# A minibinder against a Rhodobacterales acetyltransferase

The target is an acetyltransferase from Rhodobacterales, possibly one domain of it: MPQTYQFKRATREDFPLLYGWLSQAAVREFWGDPDRELALIEEEIDGGDCNMHIVWGIADGREAAQPFAFIQDWGPETVDIPHMDDVPTGTRAIDVFLGDAAFLGQGHAKAFVRQYAELLLANGAARVVSDPECRNARSIAMFKGAGFEQGPRRICETGDPVYIMTFKGGDSIAKPQQTPETDKT

The starting binder has 71 residues: GFWLIKRIFGFGRNRGRSRKQLLEELVEFYEKNKDELSEEEREEIREYLDFMEKNFKKIDKDLLQDLKRRV

The site on the target is strongly acidic. Glu37, Glu43 and Glu44 lie on helical surface, Asp95 and Asp160 on strands, and Asp80, Asp131 and Glu157 in loops. Among them are the hydrophobic side chains of Phe30, Trp31, Trp74, Pro82 and Ile155.

All structures here are computed, and every change in binding is a prediction rather than a measurement. Each variant mutates the incumbent, the best binder so far, and is compared with it.

## The binder's loops

The first variant changes phenylalanine 56 to methionine, replacing a ring that rests on target Pro82 and Glu157. Binding is expected to stay about the same, and the incumbent stands. Methionine trades Pro82 for target Asp80 and keeps Glu157, so either bulky hydrophobe seems to serve.

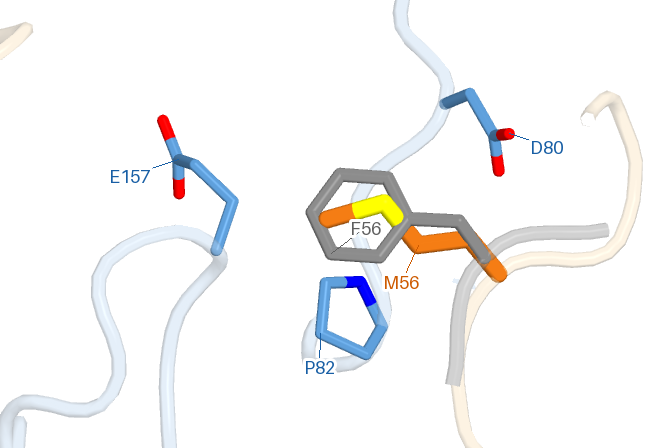
Phenylalanine 56 to methionine near Asp80, Pro82 and Glu157, with the old side chain gray, the new one orange and target residues blue. The close-ups each come from a single predicted structure, whose polar contacts are dashed; a bond that most other predictions lack is treated as absent in the text.

The next combines phenylalanine 11 to threonine, glycine 12 to alanine and serine 18 to glycine. Phe11 packs against target Phe30 and Trp31 and hydrogen-bonds through its backbone to Glu37; Gly12 grazes the same rings, and Ser18 has no steady partner. The combination is expected to help and becomes the incumbent.

Thr11 packs on target Trp31 and hydrogen-bonds to its backbone, Ala12 brushes target residues 156 to 158, and Gly18 just reaches Glu44. Binder Arg13 also gains a salt bridge to target Asp95. The loop may be better seated, but this variant cannot apportion the credit.

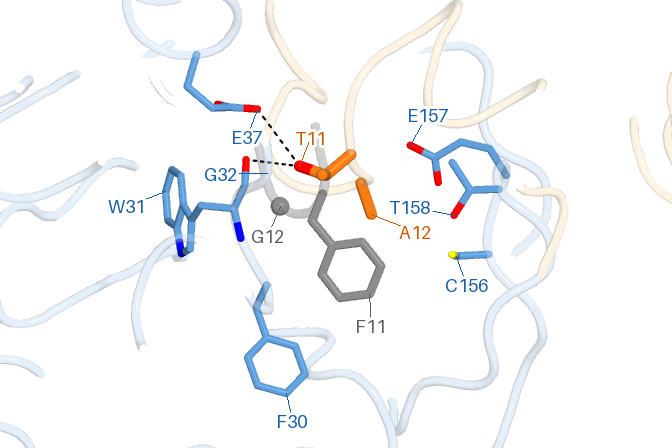
Phenylalanine 11 to threonine and glycine 12 to alanine, with target Phe30, Trp31, Glu37 and Glu157.

Asparagine 14 to serine alters a residue lying against target Leu40. This is expected to help, and serine is carried forward. It hydrogen-bonds to target Glu37, probably a better use of a polar group than resting against a leucine.

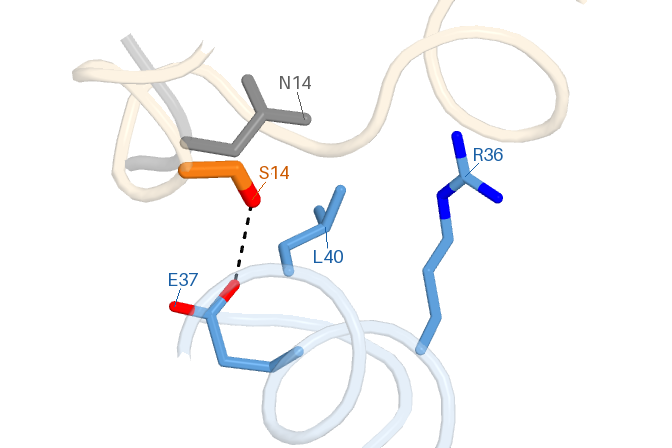
Asparagine 14 to serine, with target Arg36, Glu37 and Leu40.

Lysine 20 to arginine keeps the charge on a side chain packed against target Thr78. The swap is expected to hurt. Arginine only skims target Val79, and binder Gly1 and Phe2 lose their backbone hydrogen bonds to target Asp160 and Thr158. The cost may lie partly in that distant loosening.

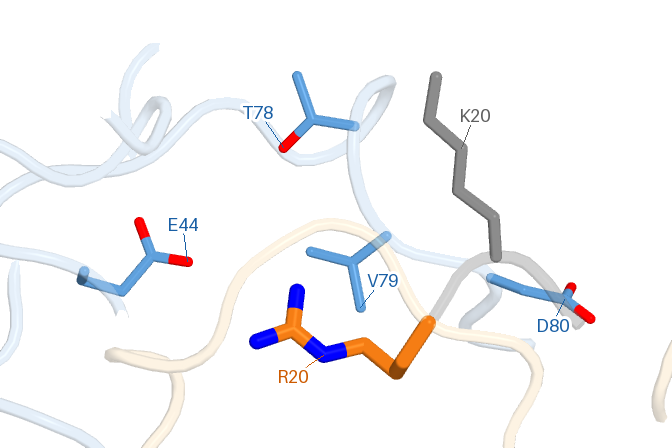
Lysine 20 to arginine, with target Glu44, Thr78, Val79 and Asp80.

Isoleucine 59 to valine shortens a residue with no lasting target contact. No real change is expected, and isoleucine stays. Valine is equally detached, and binder Phe51 slips off target Gly159 at no evident cost.

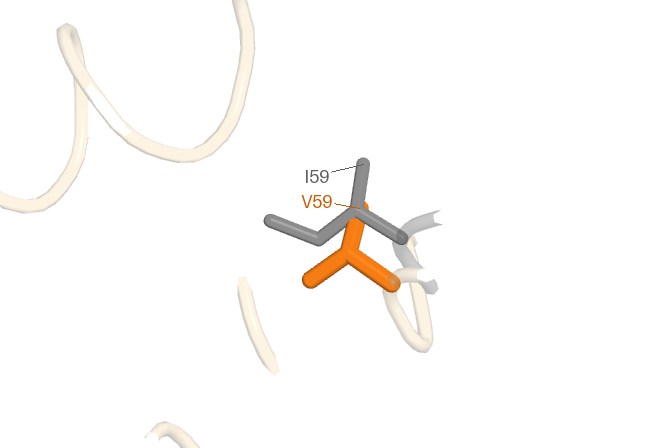
Isoleucine 59 to valine, with no target residue close enough to draw.

## The binder's N-terminus and first helix

Glycine 1 to proline changes a residue whose backbone hydrogen-bonds to target Asp160. Proline is expected to hurt. That bond disappears, along with the one from binder Phe2 to target Thr158, and binder Lys6 moves toward target Glu133 and the like-charged Arg135. The rigid ring probably suits this backbone pairing poorly.

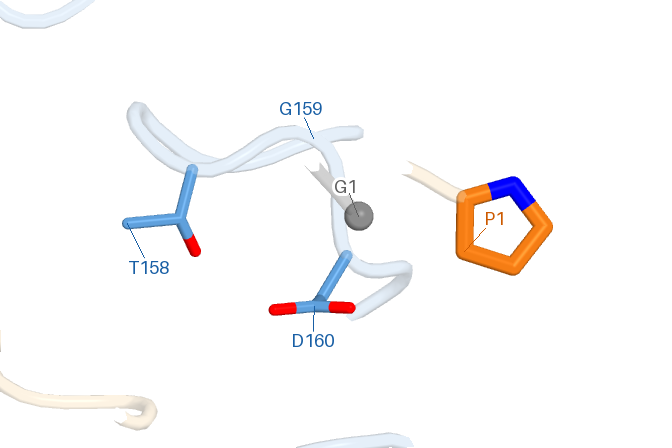
Glycine 1 to proline, with target Thr158, Gly159 and Asp160.

Lys6, in the binder's first helix, packs on target Thr158 and forms a salt bridge with Asp160. Changing lysine 6 to tryptophan is expected to hurt. The indole finds no steady partner, so a charge pair is apparently surrendered for nothing.

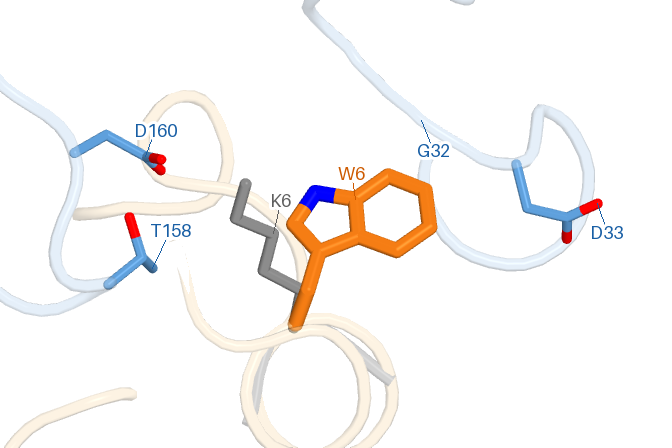
Lysine 6 to tryptophan, with target Gly32, Asp33, Thr158 and Asp160.

Phenylalanine 2 to asparagine replaces a residue that pairs backbones with target Thr158 and lies on Gly159. It is expected to hurt badly. Asparagine makes only glancing contact, while binder Gly1 loses its hydrogen bond and Lys6 its packing. Glycine leaves its backbone exposed, and a ring lying there may steady the whole terminus.

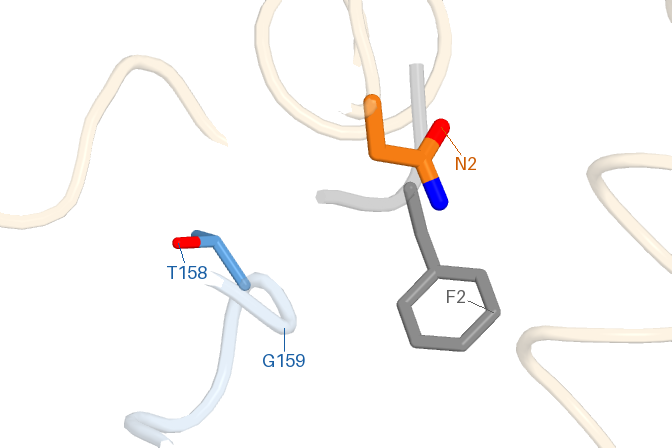
Phenylalanine 2 to asparagine, with target Thr158 and Gly159.

## The arginine-rich loop and its surroundings

Alanine 12 to glycine removes a methyl group from a residue lightly touching target Cys156, Glu157 and Thr158. This reversion is expected to hurt. Glycine holds no steady contact, and binder Phe51 leaves target Gly159. Alanine therefore seems to contribute in its own right, perhaps by restraining the loop.

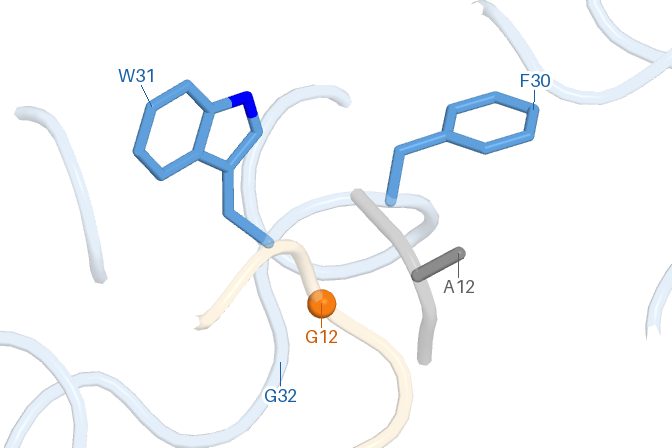
Alanine 12 to glycine, with the old binder laid onto the new pose, near target Phe30, Trp31 and Gly32.

Binder Arg13 forms salt bridges with target Asp95 and Asp131, packs on Trp31, and hydrogen-bonds to Gln72 and the Asp131 backbone. Arginine 13 to phenylalanine is expected to hurt. The ring settles against target Leu40, Ile41 and Gln72, packing that apparently cannot replace the charged network.

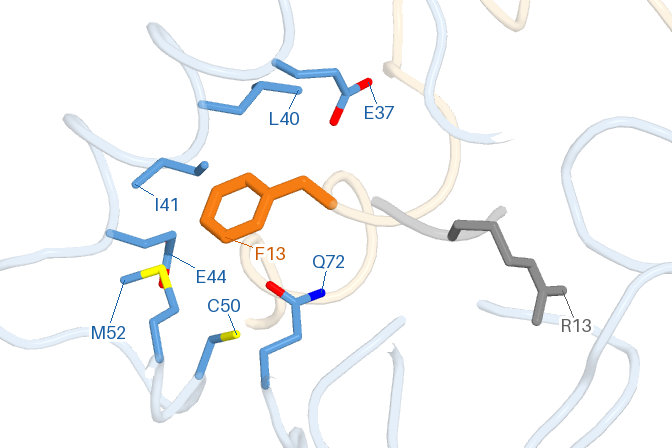
Arginine 13 to phenylalanine, with the old binder laid onto the new pose, near target Leu40, Ile41 and Gln72.

Another variant joins isoleucine 8 to valine, arginine 13 to histidine and lysine 20 to glutamine. Ile8 hydrogen-bonds through its backbone to target Arg36, Arg13 holds the network just described, and Lys20 rests on target Thr78. Together they are expected to hurt severely.

Val8 keeps its bond, His13 retains only the backbone bond to target Gln72, and Gln20 loses touch. The binder shifts and its N-terminal hydrogen bonds break. Removing positive charge from so acidic a site is a plausible cause, though no single mutation can be blamed.

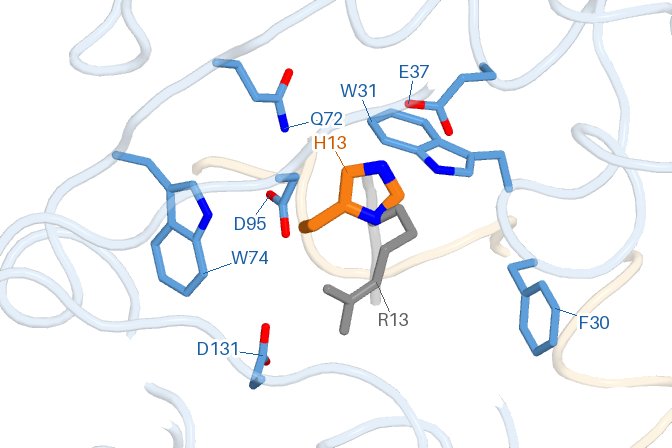
Arginine 13 to histidine, with target Trp31, Gln72, Asp95 and Asp131.

Threonine 11 to isoleucine comes with phenylalanine 51 to isoleucine and phenylalanine 56 to methionine. Thr11 bonds to the target's Phe30 backbone and packs on Trp31. Phe51, in the binder's third helix, covers target Ile155, Glu157 and Gly159, while Phe56 covers Asp80, Ile81, Pro82 and Glu157. This set is expected to hurt a great deal.

Ile11 contacts target Trp31 and Glu37 but lacks the hydroxyl, Ile51 hardly reaches the target, and Met56 keeps only Pro82. The pose shifts and the N-terminal bonds go. Methionine alone was neutral earlier, which casts suspicion on the other mutations or on the combination.

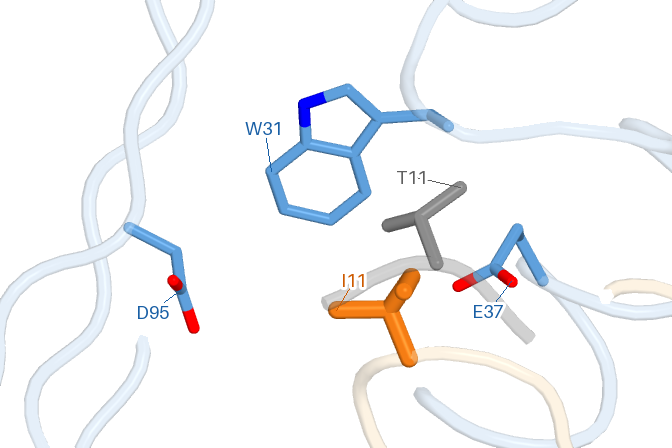
Threonine 11 to isoleucine, with the old binder laid onto the new pose, near target Trp31, Glu37 and Asp95.

Arginine 19 to alanine truncates a residue that pairs backbones with target Asp80. It is expected to hurt. Alanine merely grazes Asp80, the binder moves, and its N-terminal bonds break again. Although the lost contact belongs to the backbone, the charged side chain may help position it.

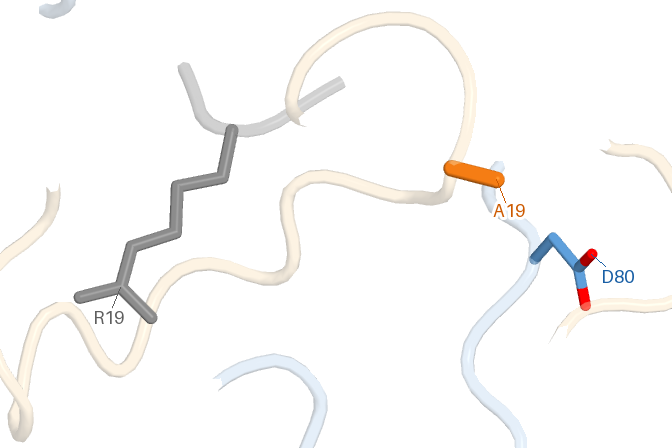
Arginine 19 to alanine, with the old binder laid onto the new pose, near target Asp80.

Glutamine 21 to histidine changes a residue now in only faint contact with target Asp80. The mutation is expected to help and joins the incumbent. Histidine's contact is just as faint and does not explain the gain. Elsewhere, binder Arg7 and Arg17 gain backbone hydrogen bonds to target Arg36 and Glu43, and binder Arg13 packs on Asp131, suggesting an indirect effect.

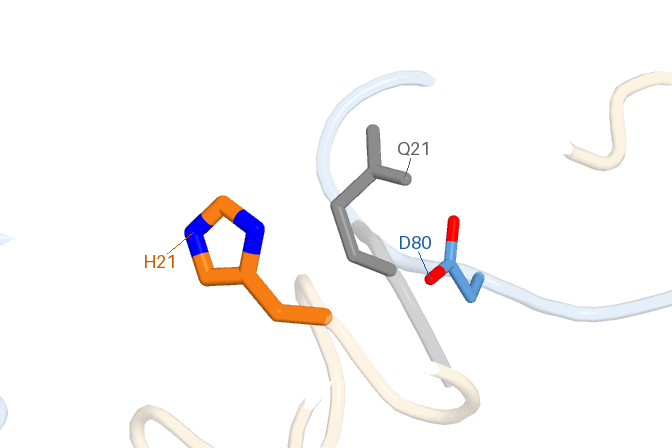
Glutamine 21 to histidine, with target Asp80.

Glycine 16 to arginine adds a side chain where the loop skims target Leu40, Glu43 and Glu44. The addition is expected to hurt. Arg16 packs on target Trp74 and forms salt bridges with Asp131 and Glu157, but binder Arg15 loses Trp74, Arg13 stops packing on Asp131, and Arg17 loses its bond to Glu43. The newcomer seems to displace its neighbors.

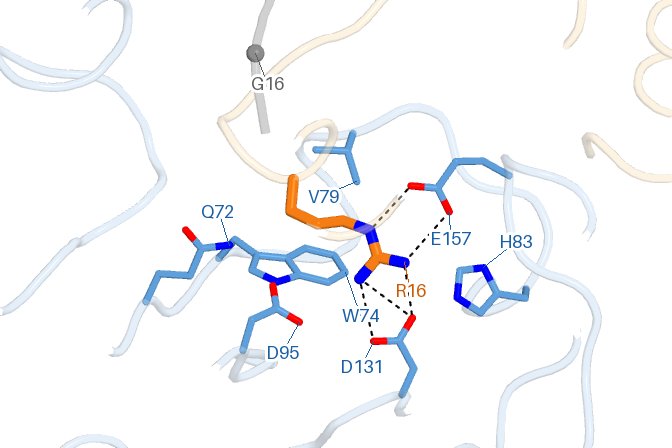
Glycine 16 to arginine, with the old binder laid onto the new pose, near target Trp74, Asp131 and Glu157.

## The contacts near target Asp160 and Pro82

Lysine 6 to glutamine revisits the side chain that meets target Thr158 and Asp160. It is expected to hurt considerably. Glutamine still hydrogen-bonds to Asp160, yet the binder shifts and Gly1, Phe2 and Arg7 lose their backbone bonds. Taken with the tryptophan variant, this suggests that the charge matters.

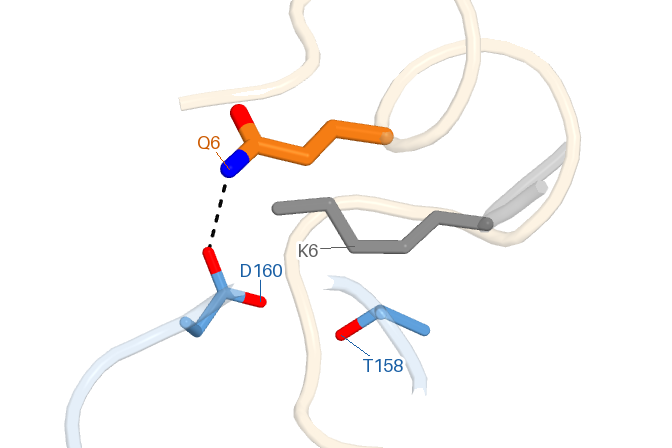
Lysine 6 to glutamine, with target Thr158 and Asp160.

Glycine 1 to arginine puts a positive side chain on the residue whose backbone bonds to target Asp160. This is expected to hurt. Arginine only brushes that stretch, and the backbone bonds of binder residues 1 and 2 vanish, as with proline. Glycine's small size or flexibility probably permits the close approach.

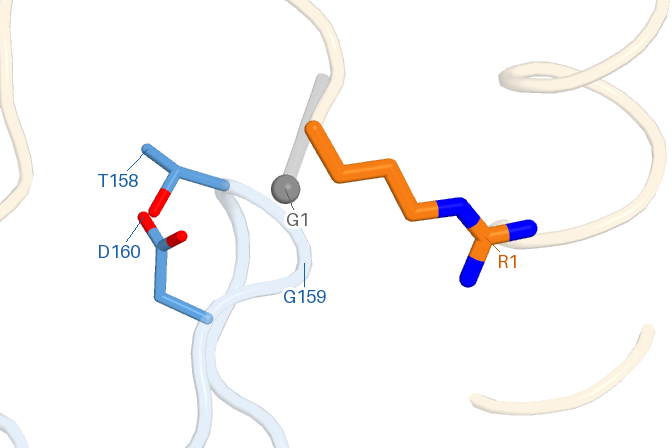
Glycine 1 to arginine, with target Thr158, Gly159 and Asp160.

Asparagine 55 to isoleucine alters a residue in the binder's third helix that just touches target Pro82. It is expected to hurt substantially. Isoleucine does pack on the proline, but binder Lys20 loses a salt bridge to target Glu44 and Arg17 its bond to Glu43. Other contacts form, so the size of the penalty is not well explained.

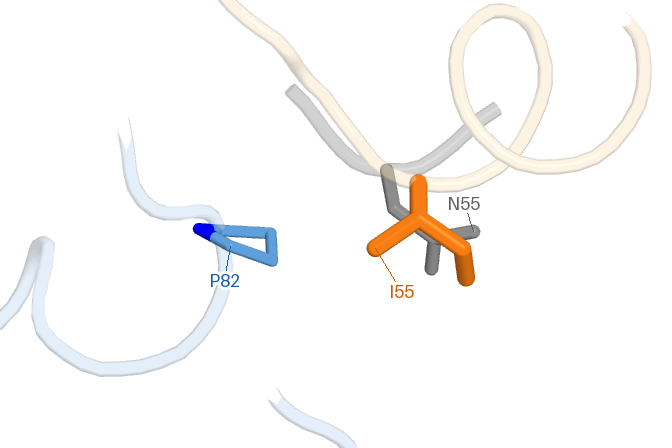
Asparagine 55 to isoleucine, with target Pro82.

## What the target wants

The best design carries Thr11, Ala12, Ser14, Gly18 and His21. It has a confidently modelled interface and is predicted to bind far better than the starting binder.

Its sequence is: GFWLIKRIFGTARSRGRGRKHLLEELVEFYEKNKDELSEEEREEIREYLDFMEKNFKKIDKDLLQDLKRRV

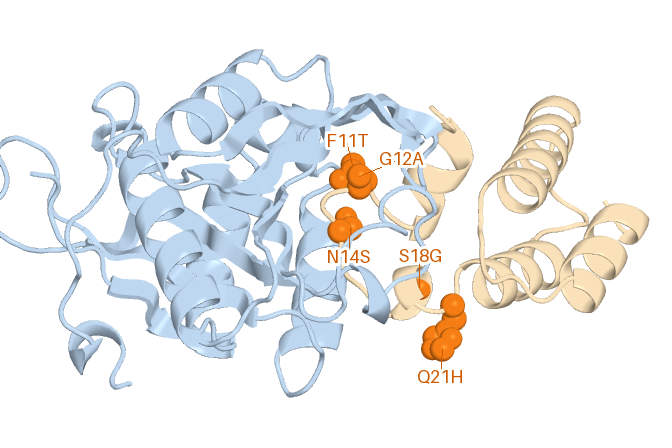
The final complex, with the target pale blue, the binder pale orange and side chains that differ from the start as orange spheres.

The predictions favor well-placed positive charges on the binder: Arg13 at target Asp95 and Asp131, Lys6 at Asp160, Arg19 at Glu157 and Lys20 at Glu44. Binder Arg15, never mutated, also pairs with target Asp95. Around these they favor small residues, with Thr11 and Ser14 supplying hydrogen bonds, alanine at 12 and glycine at 16. Histidine is preferred to glutamine at 21, for unclear reasons.

They also favor binder Gly1 and Phe2 against target residues 158 to 160, an attachment lost in many of the poorer variants. Binder Phe51 covers target Ile155 and Glu157, while position 56 takes a bulky hydrophobe, either phenylalanine or methionine.

The predictions argue against neutralizing the established charges, adding arginine at binder positions 1 or 16, or putting isoleucine at 55. An attractive new contact counts for little here if it unseats those already in place.